A phenylalanine on a loop, with a leucine beside it, marks the site on this target, a TfoX N-terminal domain-containing protein from Lactobacillales. The binder is a nanobody, numbered sequentially along its chain. All structures and all shifts in binding are computed, and none is checked by experiment.

Target: MTKWSEQEFLGPVLKEAAMLGTVTTKKSFLGGTVIWIDKVKIGGVIRDRQGFLFQLKPTKKGEMILQEYAKQPEHLGKSDSSFTFKTMDNLPFLAELIQATFEELKR

Starting nanobody: QVQLVESGGGLVQAGDSLRLSCAASGRTDSILALGWFRQAPGKERERVASIAYDSTLTDYADSVKGRFTISRDNAKRTLYLQMNTLKPEDTAVYYCAAQVSLFKTYWGQGTQVTVSS

Here is the predicted structure of the unmutated complex.
Amino acid sequence: MTKWSEQEFLGPVLKEAAMLGTVTTKKSFLGGTVIWIDKVKIGGVIRDRQGFLFQLKPTKKGEMILQEYAKQPEHLGKSDSSFTFKTMDNLPFLAELIQATFEELKR
Amino acid sequence: QVQLVESGGGLVQAGDSLRLSCAASGRTDSILALGWFRQAPGKERERVASIAYDSTLTDYADSVKGRFTISRDNAKRTLYLQMNTLKPEDTAVYYCAAQVSLFKTYWGQGTQVTVSS
Repeated sequence: MTKWSEQEFLGPVLKEAAMLGTVTTKKSFLGGTVIWIDKVKIGGVIRDRQGFLFQLKPTKKGEMILQEYAKQPEHLGKSDSSFTFKTMDNLPFLAELIQATFEELKR
Repeated sequence: QVQLVESGGGLVQAGDSLRLSCAASGRTDSILALGWFRQAPGKERERVASIAYDSTLTDYADSVKGRFTISRDNAKRTLYLQMNTLKPEDTAVYYCAAQVSLFKTYWGQGTQVTVSS
């Protein structure tokens, strides 16, 4: 499995986020990048031993989208506090997920 | 789901050393990273040191590099901060933190460190 760099996640994620609103970022706990759209924290890229992970804030609509598309389960973590991705191999799916997450959280 | 309890704080003189401990319990298998933060009166809380749960990565604030060392003992579920060459500027309440995601961090209650000149 190829280790993903911060920029390999961050590039596509920031591009999609910028289509939805004003993007701001901050450094996270061990390095990496936390992402807001219009002052709504949606997720970020965090450092891990094997590279970087993308995390997204759990939402009802996000969960429904994940269940519809979750055919690659071992890289997709789900918990009360985050959805976690070890890779991003479907950019249209990711764009849909980020948009749905932001729209639910902004309300 | 994660409980953190700090110990080892106290009153010391400039140049002294202290070792802080943080005992973790609960669902520690969900922890991604552990860290020490501090807050002096009237100031914002700042990160002092952090360590990945598997101990493969560490990061330190510039103000403590070379003087402080973060470490952990997985068998005892304990996080440590070795503080050498303490200065009055290090006076603060020190907090242990466990990050389980970008959206959830658990905090201890803090331990006071006071460094007199």

Each mutant is made from, and compared with, the best design so far, called the template. Edited residues always belong to the binder.

Q: Leu32 in CDR1 grazes target Ile46 and Gln55, and Thr56 in CDR2 rests against target Arg49. With isoleucine in place of Leu32 and aspartate in place of Thr56, how would the binder fare?

A: Likely better, and this mutant becomes the template. Ile32 only brushes Ile46 and Asp56 has no lasting contact, so the contacts leave the gain unexplained.

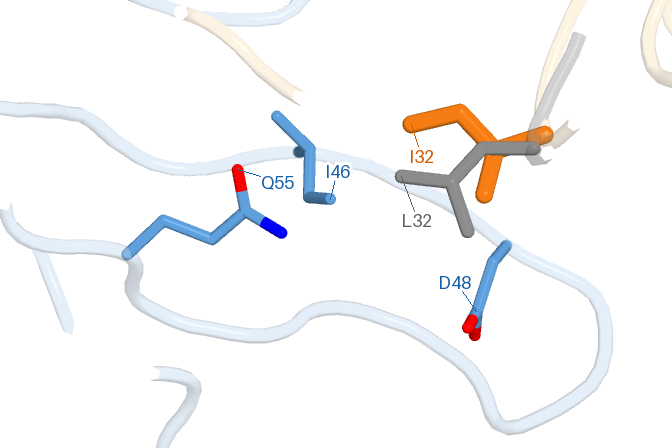
Isoleucine in place of Leu32, with the old side chain gray, the new one orange and target Ile46, Asp48 and Gln55 blue. Dashes in these pictures mark polar contacts in a single prediction; the discussion ignores those that don't recur across predictions.

Q: In CDR3, Leu102 lies along target strands, its backbone hydrogen-bonded to Lys41 and Gln55, while Phe103 covers target Lys41 to Gly43, Leu56 and Lys57. Do alanine in place of Leu102 and glycine in place of Phe103 compromise binding?

A: Yes, severely, by prediction. No reliable bound arrangement emerges, probably because so much nonpolar contact surface is removed.

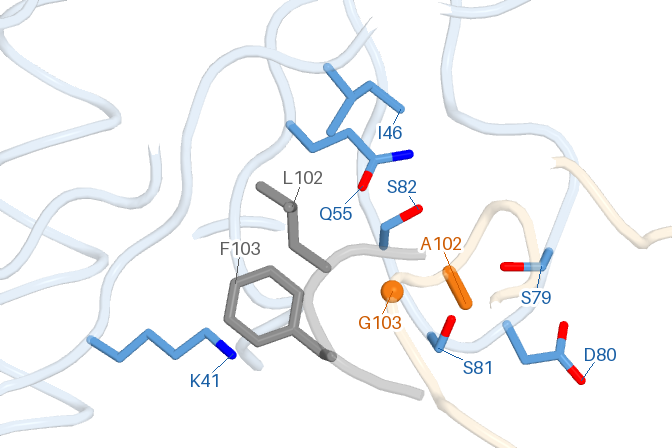
Alanine 102 and glycine 103, overlaid on the template's pose near target Lys41, Ile46 and Gln55.

Q: In CDR1, Ser30 has no stable target contact and Ile32 skims target Ile46. Are glycine in place of Ser30 and tyrosine in place of Ile32 harmful or helpful?

A: Helpful, the prediction suggests, and both enter the template. Tyr32 reaches target Ile46, Asp48 and Leu53, and binder Gln99 gains a hydrogen bond to target Ser28. The ring plausibly covers more strand surface, though Gly30, while making no contact, may contribute through loop shape.

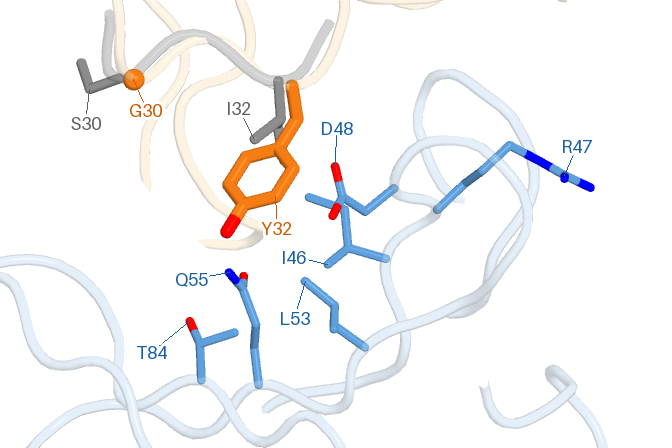
Tyrosine 32 and glycine 30, with target Ile46, Asp48 and Leu53.

Q: Asp56 sits clear of the target, while Gln99 in CDR3 bonds to target Ser28 and touches Phe29 and Ile46. Do threonine in place of Asp56 and arginine in place of Gln99 favour binding or disfavour it?

A: They are predicted to disfavour it. Thr56 hydrogen-bonds to target Arg47, but Arg99 keeps only Phe29, and binder Asp54 loses its salt bridge to target Arg49. The lost polar contacts may outweigh the new one.

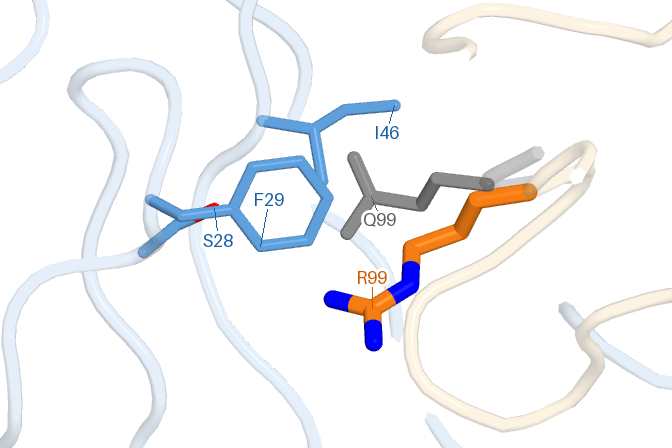
Arginine in place of Gln99, with target Ser28, Phe29 and Ile46.

Q: Asp54 in CDR2 forms that salt bridge, and Lys104 in CDR3 grazes target Ser81. Which binds more tightly, the template or a mutant with tyrosine in place of Asp54 and alanine in place of Lys104?

A: The template, as modelled. Tyr54 hardly reaches Arg49 and Ala104 loses touch with the target. Giving up the charge pair is a likely cost.

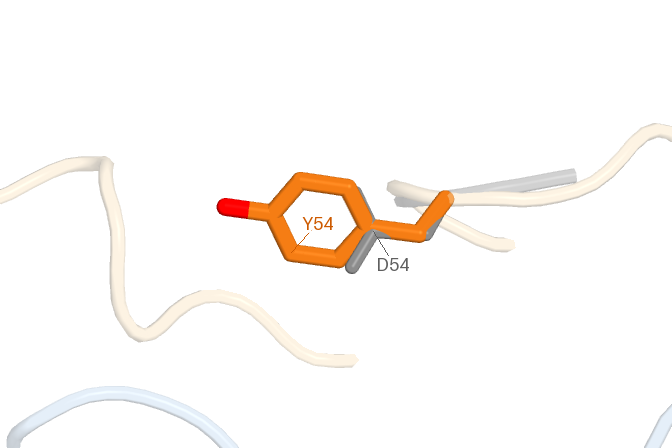
Tyrosine in place of Asp54, with the old binder overlaid on the new pose.

Q: Ile51 and Thr58 in CDR2 both brush target Leu30. How would the binder fare with valine in place of Ile51 and isoleucine in place of Thr58?

A: Likely worse than the template. Neither new residue holds a contact, and the bond from binder Gln99 to target Ser28 disappears. These peripheral positions may help set the loop's shape.

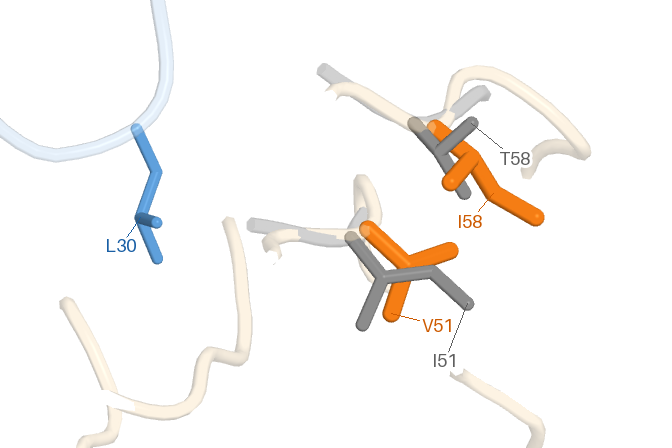
Valine 51 and isoleucine 58, with target Leu30.

Q: Gln99 meets target Ser28, Phe29 and Ile46, and Phe103 spans target Lys41 to Gly43, Leu56 and Lys57. Does aspartate in place of each compromise binding?

A: Yes, predicted binding falls sharply, and the binder shifts position. Asp99 retains only Phe29, and Asp103 scarcely meets the lysines. That patch seems to need a side chain lying across it more than an opposite charge.

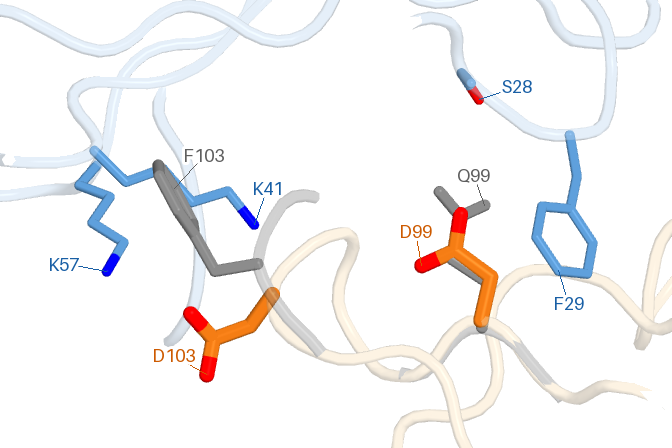
Aspartates at 99 and 103 near target Ser28, Phe29, Lys41 and Lys57, with the old binder overlaid on the new pose.

Q: Ser50 in CDR2 nestles against target Phe29 and Leu30, hydrogen-bonding to the Phe29 backbone, while Leu57 touches target Leu30 and Arg47. Is phenylalanine in place of both harmful or helpful?

A: Very harmful, according to the prediction. Phe50 touches Phe29 but cannot supply the hydroxyl's bond, and Phe57 trades Arg47 for target Gly31. The rings probably crowd the target loop.

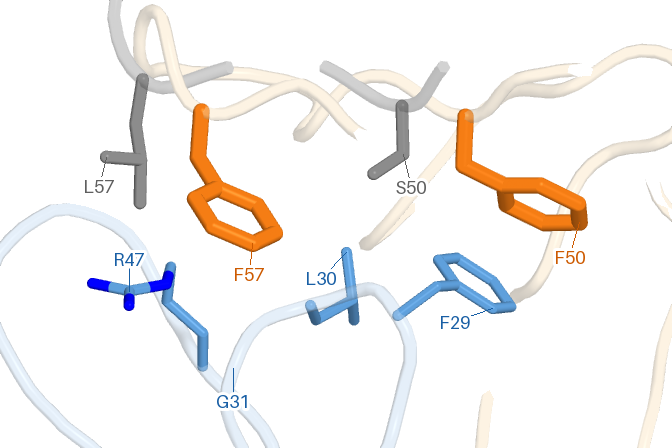
Phenylalanines at 50 and 57, with target Phe29, Leu30, Gly31 and Arg47.

Q: Ser50 bonds to the target Phe29 backbone, and Ser101 in CDR3 to target Ser81. Do leucine in place of Ser50 and glycine in place of Ser101 favour binding or disfavour it?

A: They strongly disfavour it in the model. Leu50 still touches Phe29 and Gly101 skims target Gln55, but both hydrogen bonds vanish with the hydroxyls, which may explain the drop.

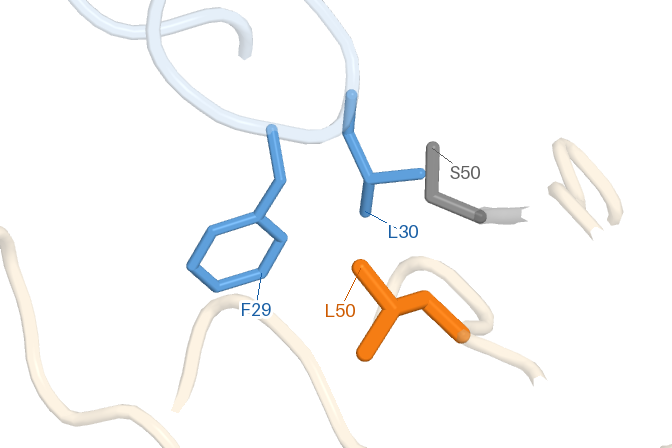
Leucine in place of Ser50, with target Phe29 and Leu30.

Q: Tyr32 covers target Ile46, Asp48 and Leu53, and Gly35 in CDR1 grazes target Phe29. Which binds more tightly, the template or a mutant with alanine in place of Tyr32 and asparagine in place of Gly35?

A: Neither; their predictions look equivalent, and the template stays. Ala32 meets Phe29, Asn35 just brushes it, and binder Asp59 picks up target Leu30. Rearranged contacts may compensate, so the tyrosine ring appears dispensable here.

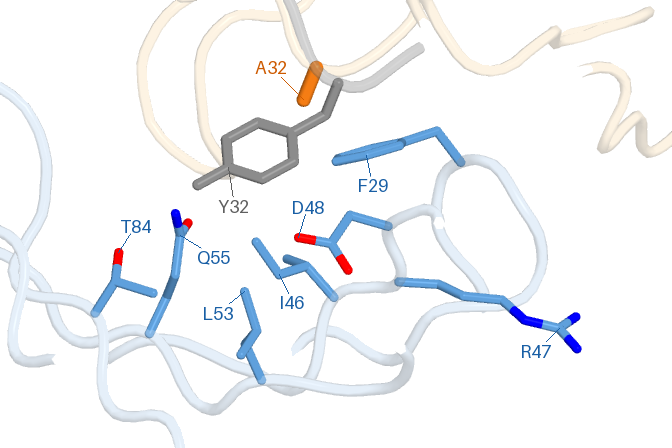
Alanine in place of Tyr32, with target Phe29, Ile46, Asp48 and Leu53.

Q: Leu57 leans on target Leu30 and Arg47, and Phe103 on the patch between target Lys41 and Lys57. How would the binder fare with asparagine in place of Leu57 and leucine in place of Phe103?

A: Likely far worse, with no dependable model of the complex. Asparagine gives up a nonpolar side chain and leucine has less reach than phenylalanine; either could matter.

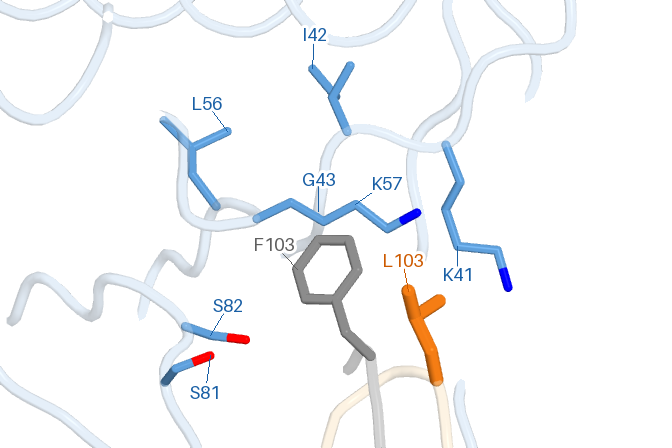
Leucine in place of Phe103, with target Lys41, Ile42, Gly43, Leu56 and Lys57.

Q: Ser50 bonds to target Phe29 and touches Leu30, which Ile51 also grazes. Do asparagine in place of Ser50 and methionine in place of Ile51 compromise binding?

A: Yes, the predicted loss is large. Asn50 makes only glancing contact, without the bond, and Met51 makes none that lasts. Polarity alone seems insufficient at 50; serine's small size probably matters too.

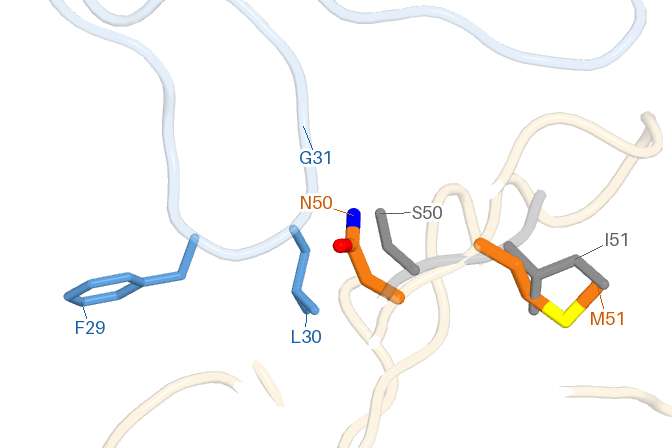
Asparagine 50 and methionine 51, with target Phe29, Leu30 and Gly31.

Q: Tyr32 lies over target Ile46, Asp48 and Leu53, and Gln99 meets target Ser28, Phe29 and Ile46. Are glutamate in place of Tyr32 and arginine in place of Gln99 harmful or helpful?

A: Decidedly harmful, by computation. Glu32 bonds to target Gln55 and Arg99 keeps Ser28 and Phe29, but both leave Ile46. Charged groups may suit that hydrophobic spot poorly.

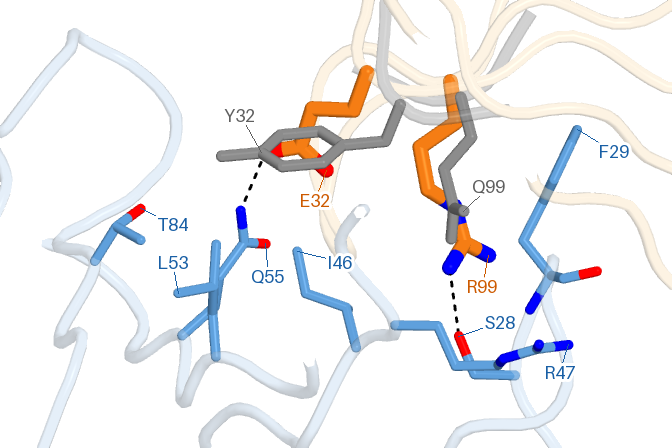
Glutamate 32 and arginine 99, with target Ser28, Phe29, Ile46 and Gln55.

Q: Asp54 pairs with target Arg49, and Phe103 covers the target's Lys41 to Lys57 patch. Does leucine in place of each favour binding or disfavour it?

A: It is predicted to disfavour it heavily, and no credible pose appears. Both mutants with Leu103 share this result, casting suspicion on its branched shape, though Leu54 also forfeits the acidic charge.

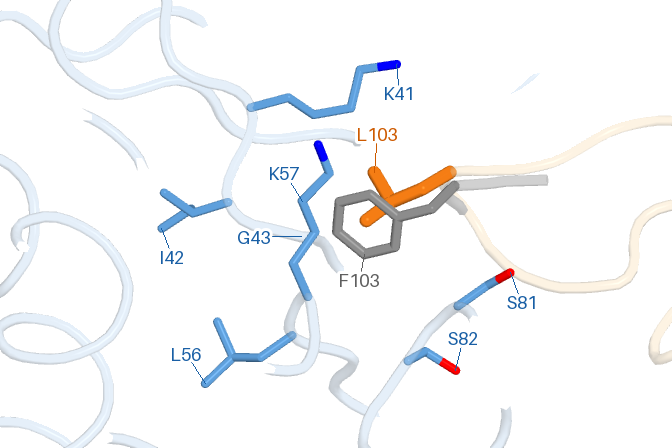
Leucine in place of Phe103, with target Lys41, Gly43 and Lys57.

Q: Leu102 lines target Gly44 to Ile46 and Gln55, and Phe103 spans target Lys41 to Gly43, Leu56 and Lys57. Which binds more tightly, the template or a mutant with isoleucine in place of Leu102 and methionine in place of Phe103?

A: The mutant, as predicted, and it becomes the template. Ile102 adds target Thr33, Val34 and Gly43, keeping the backbone bond to Gln55 but not Lys41. Met103 holds its patch except Leu56, and binder Thr105 reaches target Phe29. Flexible methionine may let isoleucine settle more fully against the strands.

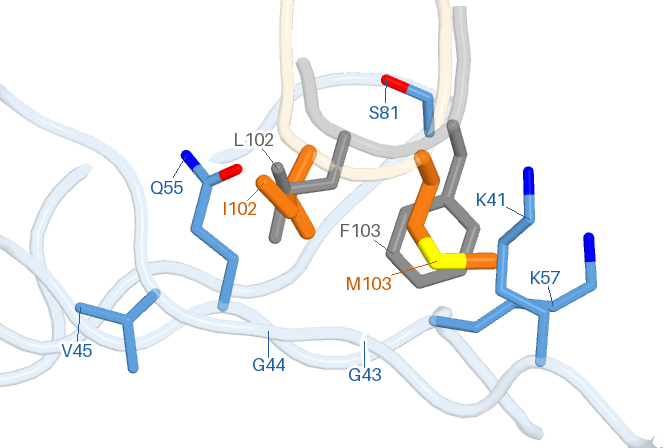
Isoleucine 102 and methionine 103, with target Lys41, Gly43, Gly44, Val45 and Gln55.

Q: Tyr32 now bonds to target Gln55 besides covering Ile46, Asp48 and Leu53, and Met103 touches target Lys41 to Gly43 and Lys57. How would the binder fare with phenylalanine in place of both?

A: Likely worse than the template. Phe32 keeps the packing but lacks the bond. Phe103 adds target Leu56 and Ser82, yet binder Ile102 loses packing against target Thr33 and Gln55, perhaps displaced by the ring.

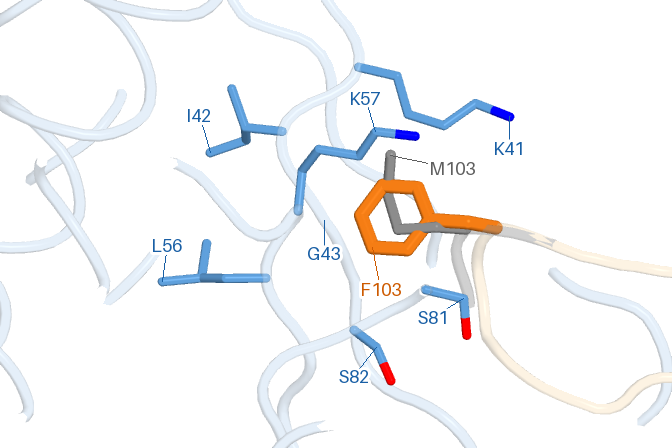
Phenylalanine in place of Met103, with target Lys41, Leu56, Lys57 and Ser82.

Q: Leu34 in CDR1 skims target Phe29, and Ser101 bonds to target Ser81. Do phenylalanine in place of Leu34 and histidine in place of Ser101 compromise binding?

A: Yes, greatly, in the prediction. Phe34 gains nothing, His101 touches Ser81 without bonding, and binder Tyr32 loses its bond to target Gln55. Extra bulk may disturb both loops.

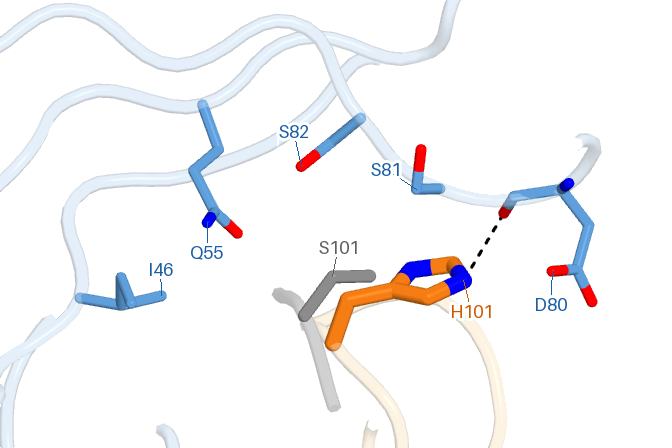
Histidine in place of Ser101, with target Gln55, Asp80, Ser81 and Ser82.

Q: In CDR2, Ala52 brushes target Leu30 and Leu57 rests against target Arg47. Are glutamate in place of Ala52 and methionine in place of Leu57 harmful or helpful?

A: Harmful, the model suggests. The pose moves: Glu52 bonds to the backbone of target Arg49 and Gln50, and Met57 meets Gln50. However, Glu52 sits near the like-charged target Asp48, and binder Ser50 releases target Phe29, both plausible costs.

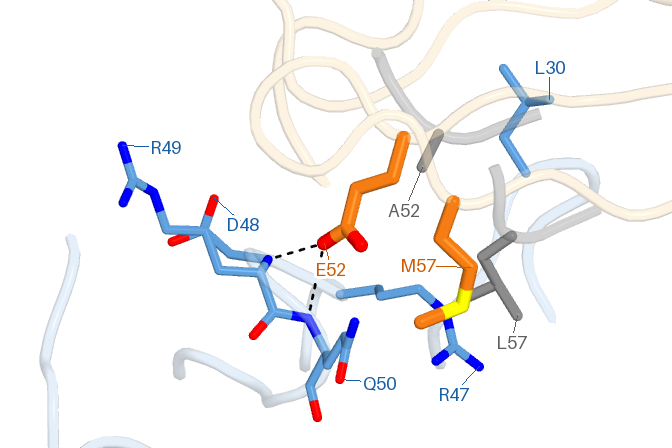
Glutamate 52 and methionine 57, with target Arg47, Asp48, Arg49 and Gln50.

Q: Gly35 grazes target Phe29, and Thr105 in CDR3 sits against it. Do aspartate in place of Gly35 and tyrosine in place of Thr105 favour binding or disfavour it?

A: They are expected to disfavour it. Neither keeps a contact, and binder Ala33 and Phe37 also lose Phe29, suggesting that its pocket is disrupted.

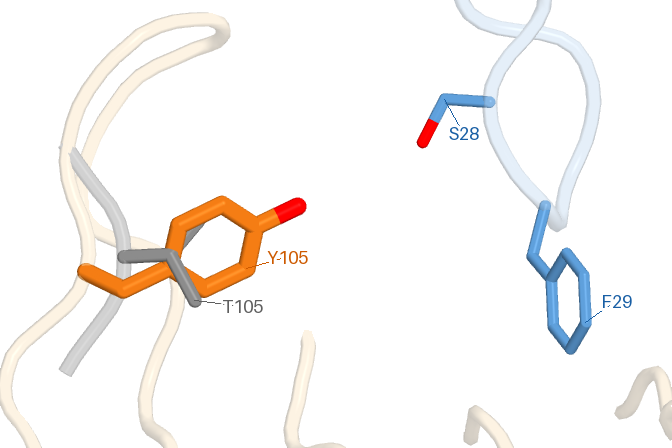
Tyrosine in place of Thr105, with target Ser28 and Phe29.

The best design overall carries Gly30, Tyr32, Asp56, Ile102 and Met103. Its interface is modelled with confidence, and its predicted binding is far better than the starting nanobody's.

Final nanobody: QVQLVESGGGLVQAGDSLRLSCAASGRTDGIYALGWFRQAPGKERERVASIAYDSDLTDYADSVKGRFTISRDNAKRTLYLQMNTLKPEDTAVYYCAAQVSIMKTYWGQGTQVTVSS

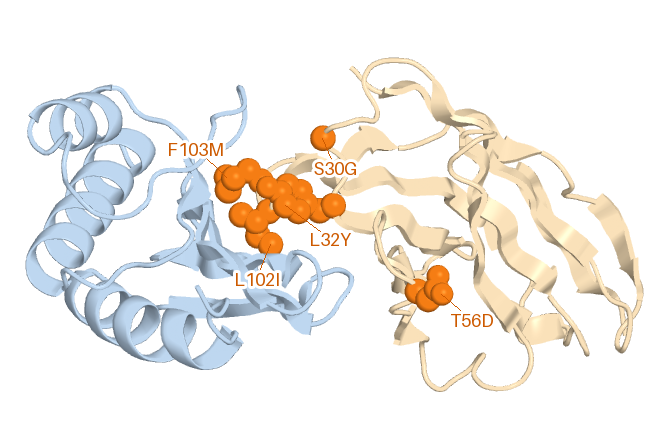
The final complex, target pale blue and binder pale orange, with side chains that differ from the start as orange spheres.

The predictions favour a binder that cradles target Phe29 among Ala33, Phe37, Ala97 and Thr105, with a small serine at 50 bonding to the target backbone. Against the target strands, they favour hydrophobic side chains of the proper shape, best of all isoleucine at 102 paired with methionine at 103. Binder Tyr32 suits the surface around target Ile46, though it is not indispensable, and binder Leu57 lies against target Arg47. The preferred polar pairs are binder Asp54 with target Arg49, binder Gln99 with target Ser28, and binder Ser101 with target Ser81.

Since the edits come in pairs, individual blame is uncertain. Still, the predictions argue against larger residues at 50, glycine, aspartate or leucine at 103, charges at 99, losing Asp54 or Ser101, and placing an acid beside target Asp48.